The target is a DUF460 domain-containing protein; the chain used here may be just one domain of it.

Target sequence: MKVIVGIDPGIITAISIIDINGNFVALESRRHFSKENIIEYLSRYGEPIIISCDVSNPPRLVKKISSTFNSRLILPSKNMTTKKKMKLVKRFEKMIKNKHERDALASAIFAYHKVLPLLRRIDKVVRENEKKEEIKAIAIKKKNIGNIKQLIENLEEFKN

Starting binder, an 89-residue minibinder: DSIGKAVRILLKAKLAPDEKKNYDRGIKYIAQNPEFPDSYKVMGGLSESLSKKDVDPEVKKKFKDLVEKLKKAKTAEERKKVVKEFLKQ

Folding the sequences together gives this model.
Amino acid sequence: MKVIVGIDPGIITAISIIDINGNFVALESRRHFSKENIIEYLSRYGEPIIISCDVSNPPRLVKKISSTFNSRLILPSKNMTTKKKMKLVKRFEKMIKNKHERDALASAIFAYHKVLPLLRRIDKVVRENEKKEEIKAIAIKKKNIGNIKQLIENLEEFKN
Amino acid sequence: DSIGKAVRILLKAKLAPDEKKNYDRGIKYIAQNPEFPDSYKVMGGLSESLSKKDVDPEVKKKFKDLVEKLKKAKTAEERKKVVKEFLKQ
């Protein structure tokens, strides 16, 4: 399962996981949440294709986790305000336990919204099948997809 | 009680403690918030995650049916009925 991950790093680190359709998968916060434990946690839920944070210049930890999964790092152009984060998570607000979980989930939803136009284009041209999720993951990671149909044809030729 | 029955469903799935916590959080949310029409989005990713695990096919089906019924429900009363039916087994 391909997933989108939001990280709010700090003494208390929060992790959020949503699927590529914007559905809830996981929300966790821990004091002293190590890189190794975060990687283990994420691996239980699927393959992270996007890592996101609510700041434009995140700590090195976030970049290392993104690199470990060969994921796309999606960041806001400027630090997100509390008001923006609260609006992003509104549909989930009653299941959020603390501000760190809110910020992590807002980051994942922000990243989802960033790629949603691309995902909608793929939905228009790709029939529902097991390869559709993989096509979306590759398209997200390449960032500059000029011709989605050509990408699909290339993938079908390489995948026997 | 209703939540106790949901825990029994999760025990049959043989999930790790942190995984059960997320399913418990999702089930509690939809049971306590029937007025929110997006409740199927709370359970959708959880159901998809469960579908890819080596768990009892009956458990997978119950979560899938829950998501589909929540998606079709248009009123809080309909969502209450869907959740009540799910918790009865």

No measured affinities stand behind anything below: the structures and the binding outcomes are all computed.

R25->L is predicted to weaken binding to the target by a large margin. Binder R25 sits on helix 2, and in the starting design its side chain H-bonded to the backbones of target L27 and M95, packed on L27, M95 and K97, and formed a salt bridge with E101. The variant's model was too uncertain to show what L25 touched. Leucine is uncharged and can't H-bond through its side chain, so losing those polar contacts is the likely reason. The starting design stayed the running best.

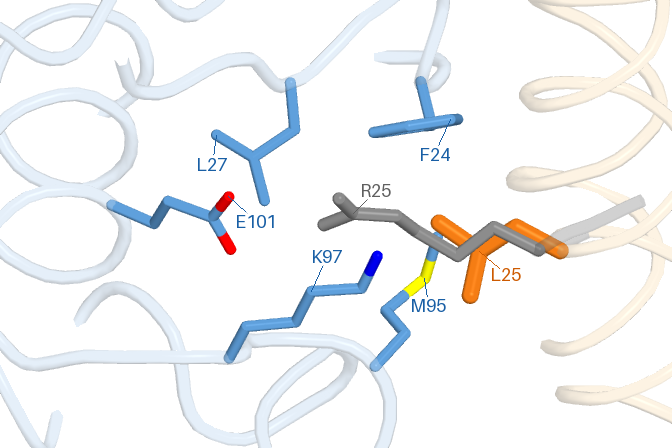
Binder R25->L laid onto the earlier pose, with the old side chain in gray, the new one in orange and target residues F24, L27, M95, K97 and E101 in blue. Throughout, dashed lines are the polar contacts of just the one model drawn; the text goes by what most predictions agree on, which may be fewer bonds.

The G45->F variant, set against the running best, is predicted to be a far weaker binder of the target. G45 is on helix 3 of the binder, where it only lightly brushed target M1, D19, N23, F24 and V25. No reliable placement came back for F45. Glycine has no side chain to speak of and phenylalanine has a big one, so my inference is that there was little room to spare here. The starting design was kept.

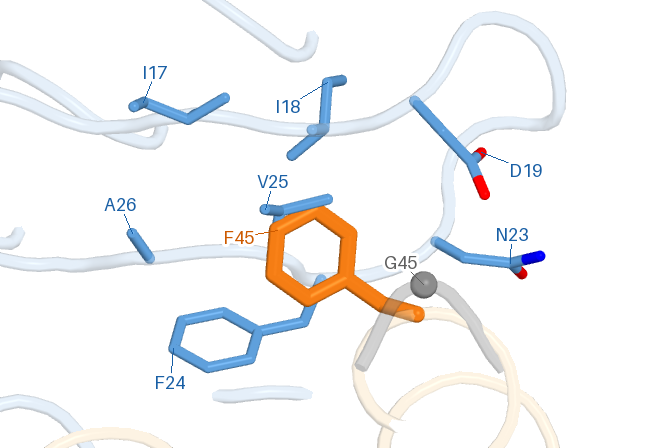
Binder G45->F laid onto the earlier pose, near target I17, I18, D19, N23, F24, V25 and A26.

I'd call D18->E a predicted loser for binding the target, by a plain margin rather than a huge one. D18, on binder helix 2, packed on target Y41, formed a salt bridge with R44 and H-bonded to Y45. Glutamate keeps the negative charge but is longer, and the model couldn't settle on contacts for it. The extra length may have suited this spot poorly, since charge alone evidently wasn't enough. The running best didn't change.

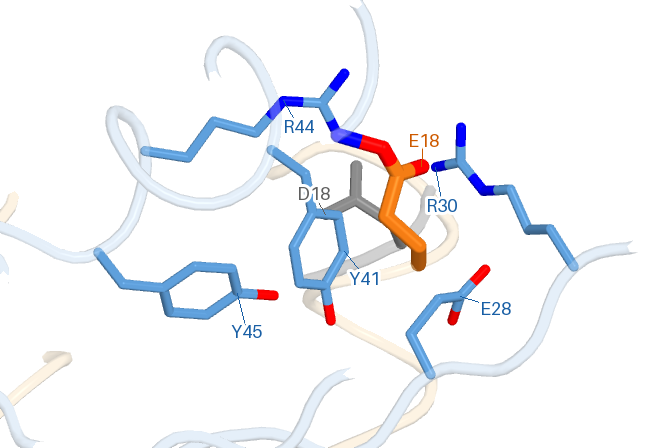
Binder D18->E with target residues E28, R30, Y41, R44 and Y45.

If this binder is edited by G45->Q, it is expected to bind the target much less strongly. This is the same helix 3 glycine as before, with the same light contacts to M1, D19, N23, F24 and V25. Q45 is polar where F45 was greasy, yet its contacts couldn't be modelled with confidence either. What the two share is bulk, which fits the idea of a tight spot. The starting design carried on unchanged.

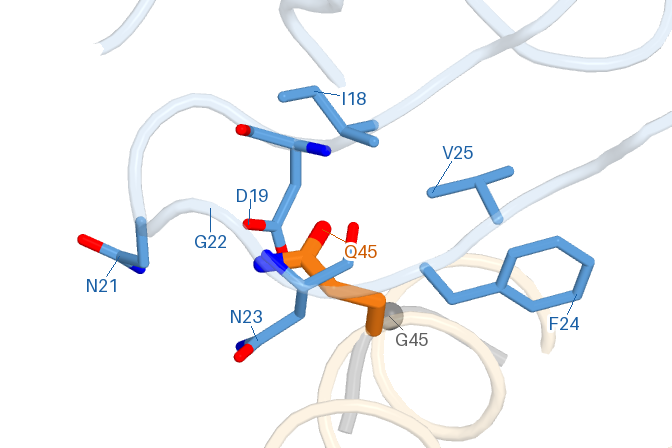
Binder G45->Q laid onto the earlier pose, near target I18, D19, N21, G22, N23, F24 and V25.

Note on R25->E plus F36->Q: predicted binding goes down, and by a lot. R25 is the helix 2 residue that held the L27 and M95 backbones and paired with E101; F36 is in a binder loop and made only slight contact with target K94. Neither new residue got a dependable pose. E25 would put a negative charge where the old partner, E101, is also negative, which probably hurt, but the pair was never split, so F36->Q may share the blame. The running best stood.

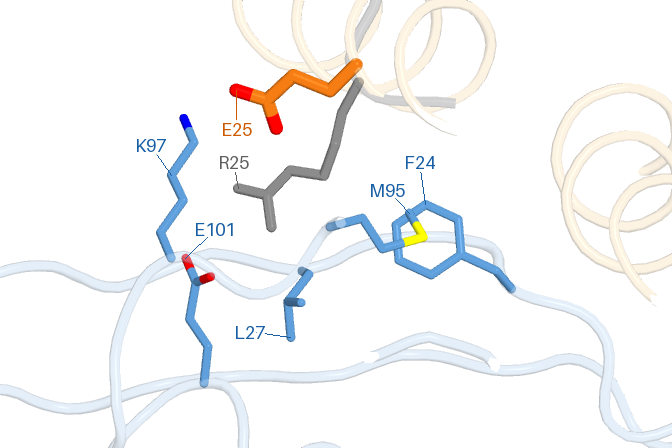
Binder R25->E laid onto the earlier pose, with target residues F24, L27, M95, K97 and E101.

R25->K together with D38->W is predicted to weaken binding to the target severely. K25 keeps the positive charge of R25, while D38, at helix 3, had just a faint contact with target R91. The modelled interface was again too unsure to read. Lysine has fewer H-bonding groups than arginine, so it may not have covered R25's several polar contacts; equally, swapping an acid for a large aromatic at 38 may have done the damage. The starting design remained in place.

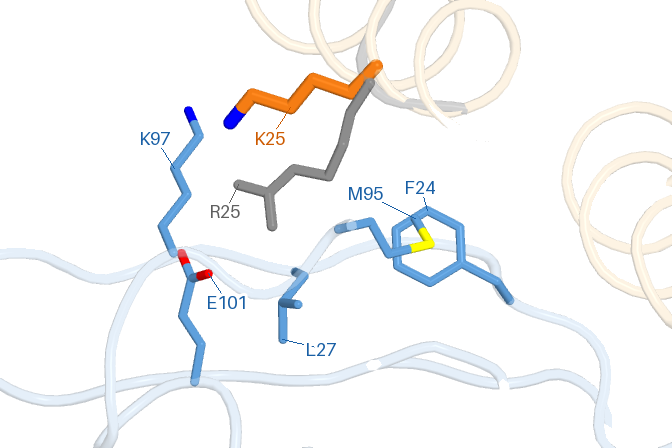
Binder R25->K laid onto the earlier pose, with target residues F24, L27, M95, K97 and E101.

The L46->F variant, set against the running best, is predicted to be a weaker binder of the target. L46 sits on binder helix 3, packing on target F24 and V25 and sharing a backbone-to-backbone H-bond with F24. F46 is still hydrophobic, but no trustworthy contacts emerged for it. Since the greasy character was kept, the larger ring is the likelier problem. L46 was retained.

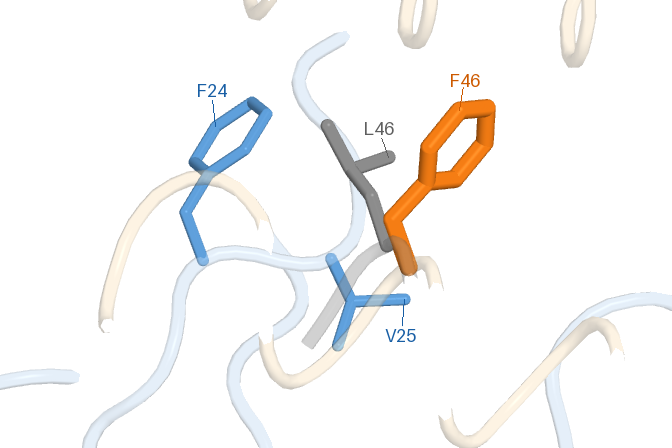
Binder L46->F with target residues F24 and V25.

I'd call E48->M a predicted loser for binding the target, again by a plain margin. E48, on helix 3 of the binder, packed against target M1. Methionine against methionine sounds reasonable on paper, but the model gave no firm position for M48, and the contacts don't explain the drop. E48 stayed.

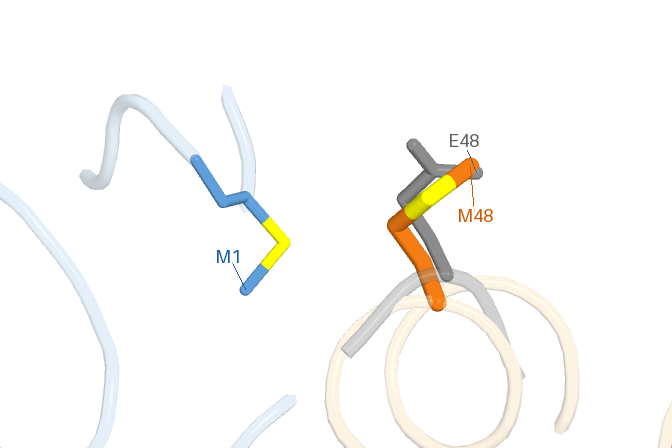
Binder E48->M with target residue M1.

If this binder is edited by G4->P and K52->P, it is expected to bind the target far less strongly. G4 is on helix 1 and had no steady contact with the target; K52 is on helix 3 and packed on target M1. Neither proline could be placed with confidence. Proline tends to disrupt helices, and both sites are helical, so damage to the fold is a fair guess, though the two can't be told apart. The starting design was still the one to beat.

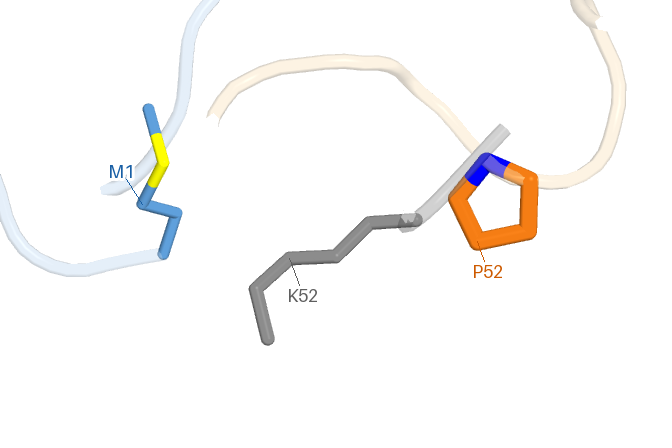
Binder K52->P laid onto the earlier pose, with target residue M1.

Note on Y29->Q: predicted binding goes down sharply. On binder helix 2, the Y29 side chain H-bonded to the backbone of target R91 and the residue packed on K94 and M95. Q29 had no dependable contacts. Glutamine can still H-bond but has no aromatic ring, so the lost packing surface is the probable cause. Y29 was kept.

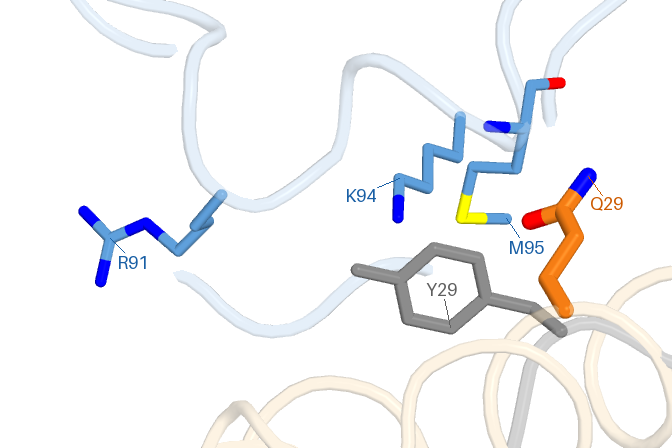
Binder Y29->Q laid onto the earlier pose, with target residues R91, K94 and M95.

S49->H is predicted to strengthen binding to the target. On helix 3 of the binder, S49 had packed on target M1. H49 instead packed on Y45, and its side chain H-bonded to the backbone of R44. Elsewhere, E19 gained a backbone H-bond to Y45 and D38 a salt bridge with R91, while L46 lost its backbone H-bond with F24. The larger, aromatic histidine plausibly offered more to Y45 than serine could. This variant became the running best.

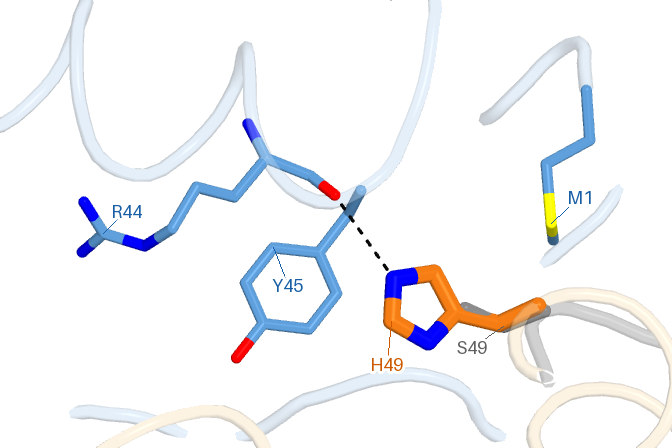
Binder S49->H with target residues M1, R44 and Y45.

The R25->Q plus K41->R variant, set against the running best, is predicted to be a far weaker binder of the target. This time the contacts were readable. Q25 kept only its packing on target M95, losing the backbone H-bonds and the E101 salt bridge. On helix 3, R41 held on to K41's backbone H-bond with F24 and added side-chain H-bonds to N23 and the backbone of N21, but it still sat near the like-charged R91. The likely reading is that the new contacts at 41 didn't make up for those lost at 25, though the two weren't tested apart. The H49 design was kept.

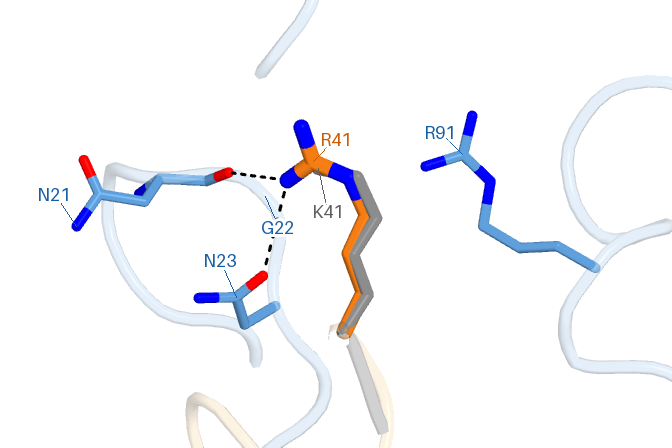
Binder K41->R with target residues N21, G22, N23 and R91.

I'd call G44->A a predicted winner for binding the target. G44, on binder helix 3, had barely met target N23; A44 packed on it. D38 lost its salt bridge with R91 in the same model, so it wasn't all gain. A small methyl group seems to have fitted here, next door to a glycine that had tolerated neither F nor Q. A44 joined H49 in the running best.

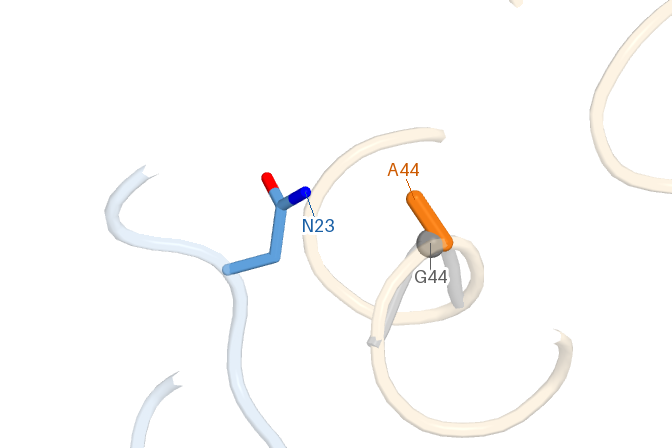
Binder G44->A with target residue N23.

If this binder is edited by K21->R and N33->W, it is expected to bind the target more strongly. K21, on helix 2, had no steady target contact in the running best; R21 formed a salt bridge with E28, despite sitting near the like-charged R30. In the loop, W33 packed on K94 just as N33 had, with a larger surface to offer. D38 regained its R91 salt bridge, and K53 lost an H-bond to the backbone of R44. Opposite charges at R21 and E28 probably helped, but the credit can't be divided. Both substitutions were carried forward.

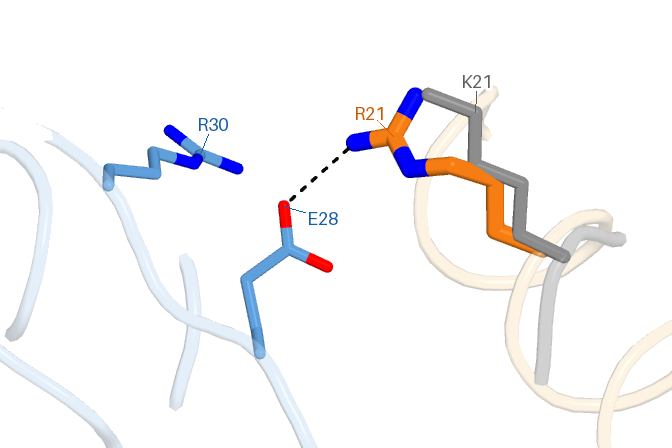
Binder K21->R with target residues E28 and R30.

Note on K41->M: predicted binding goes up. K41 had a backbone H-bond with target F24 and a positive charge close to R91. M41 kept that H-bond and packed on R91 and F92. Removing the like charge while adding a hydrophobic side chain is the likely benefit. D18 also gained a salt bridge with R30 and a backbone H-bond to Y45, and D38 now packed on R91. M41 went into the running best.

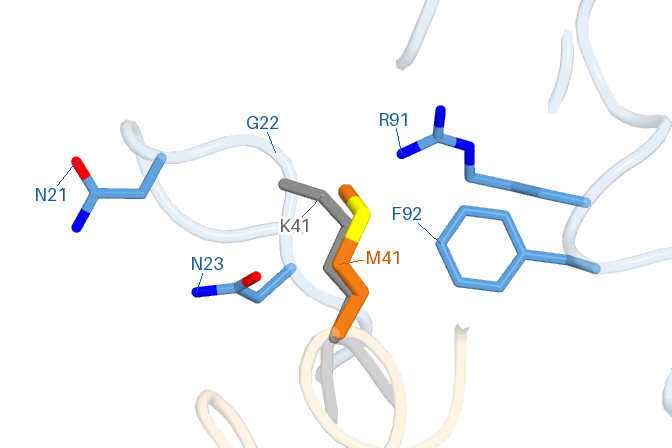
Binder K41->M with target residues N21, G22, N23, R91 and F92.

F36->L with D38->E is predicted to strengthen binding to the target. L36, in the loop, packed on K94 as F36 had, and E38, on helix 3, kept both the packing and the salt bridge with R91. Y29 lost its packing on M95. The listed contacts don't explain the gain, and the pair wasn't separated. Both were adopted.

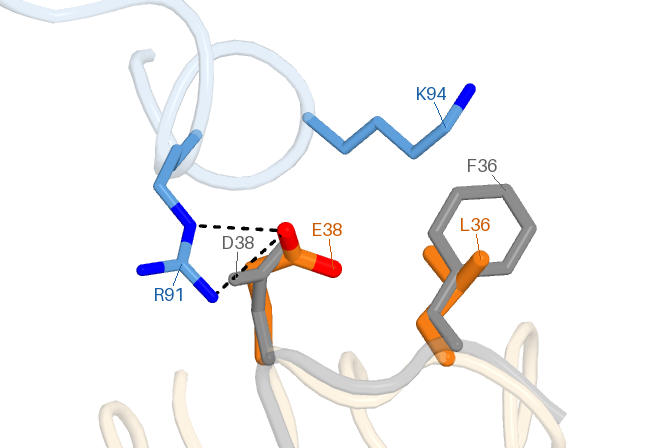
Binder F36->L and D38->E with target residues R91 and K94.

That last variant is the overall best, predicted to bind far more strongly than the starting design.

Final binder sequence: DSIGKAVRILLKAKLAPDEKRNYDRGIKYIAQWPELPESYMVMAGLSEHLSKKDVDPEVKKKFKDLVEKLKKAKTAEERKKVVKEFLKQ

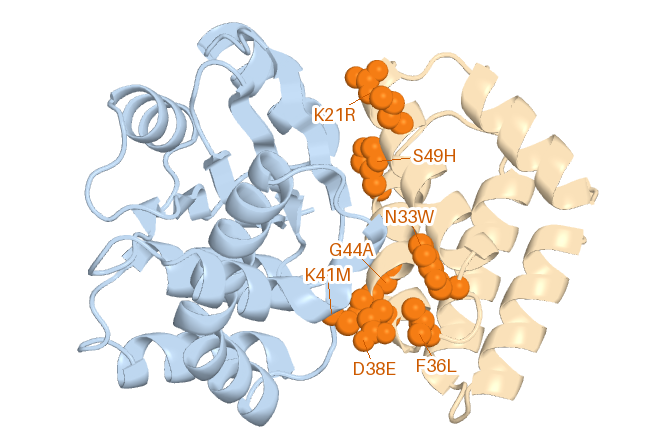
The whole final complex, with the target in pale blue, the binder in pale orange and the side chains that differ from the start as orange spheres.

So what does this target want, as far as the predictions go? Above all, they favor arginine at 25, reaching the L27 and M95 backbones and E101. Leucine failed there alone, and E, K and Q failed in company. Next, keep aspartate at 18 for R30, R44 and Y45; glutamate did worse. Keep tyrosine at 29, where an aromatic faces K94, and leucine at 46 against F24, since phenylalanine did worse.

On helix 3, the predictions favor histidine at 49 beside R44 and Y45, methionine at 41 over R91 and F92, and alanine at 44 against N23. Leave 45 as glycine, because both larger side chains lost badly. E48 beat methionine next to M1, for reasons the contacts don't show.

R21 with W33, and L36 with E38, are favored as pairs only; an acid at 38 does at least suit the positive R91. Avoid bulk at 45, a negative charge at 25 facing E101, and probably prolines in the helices, bearing in mind that the last two were only seen alongside a second substitution.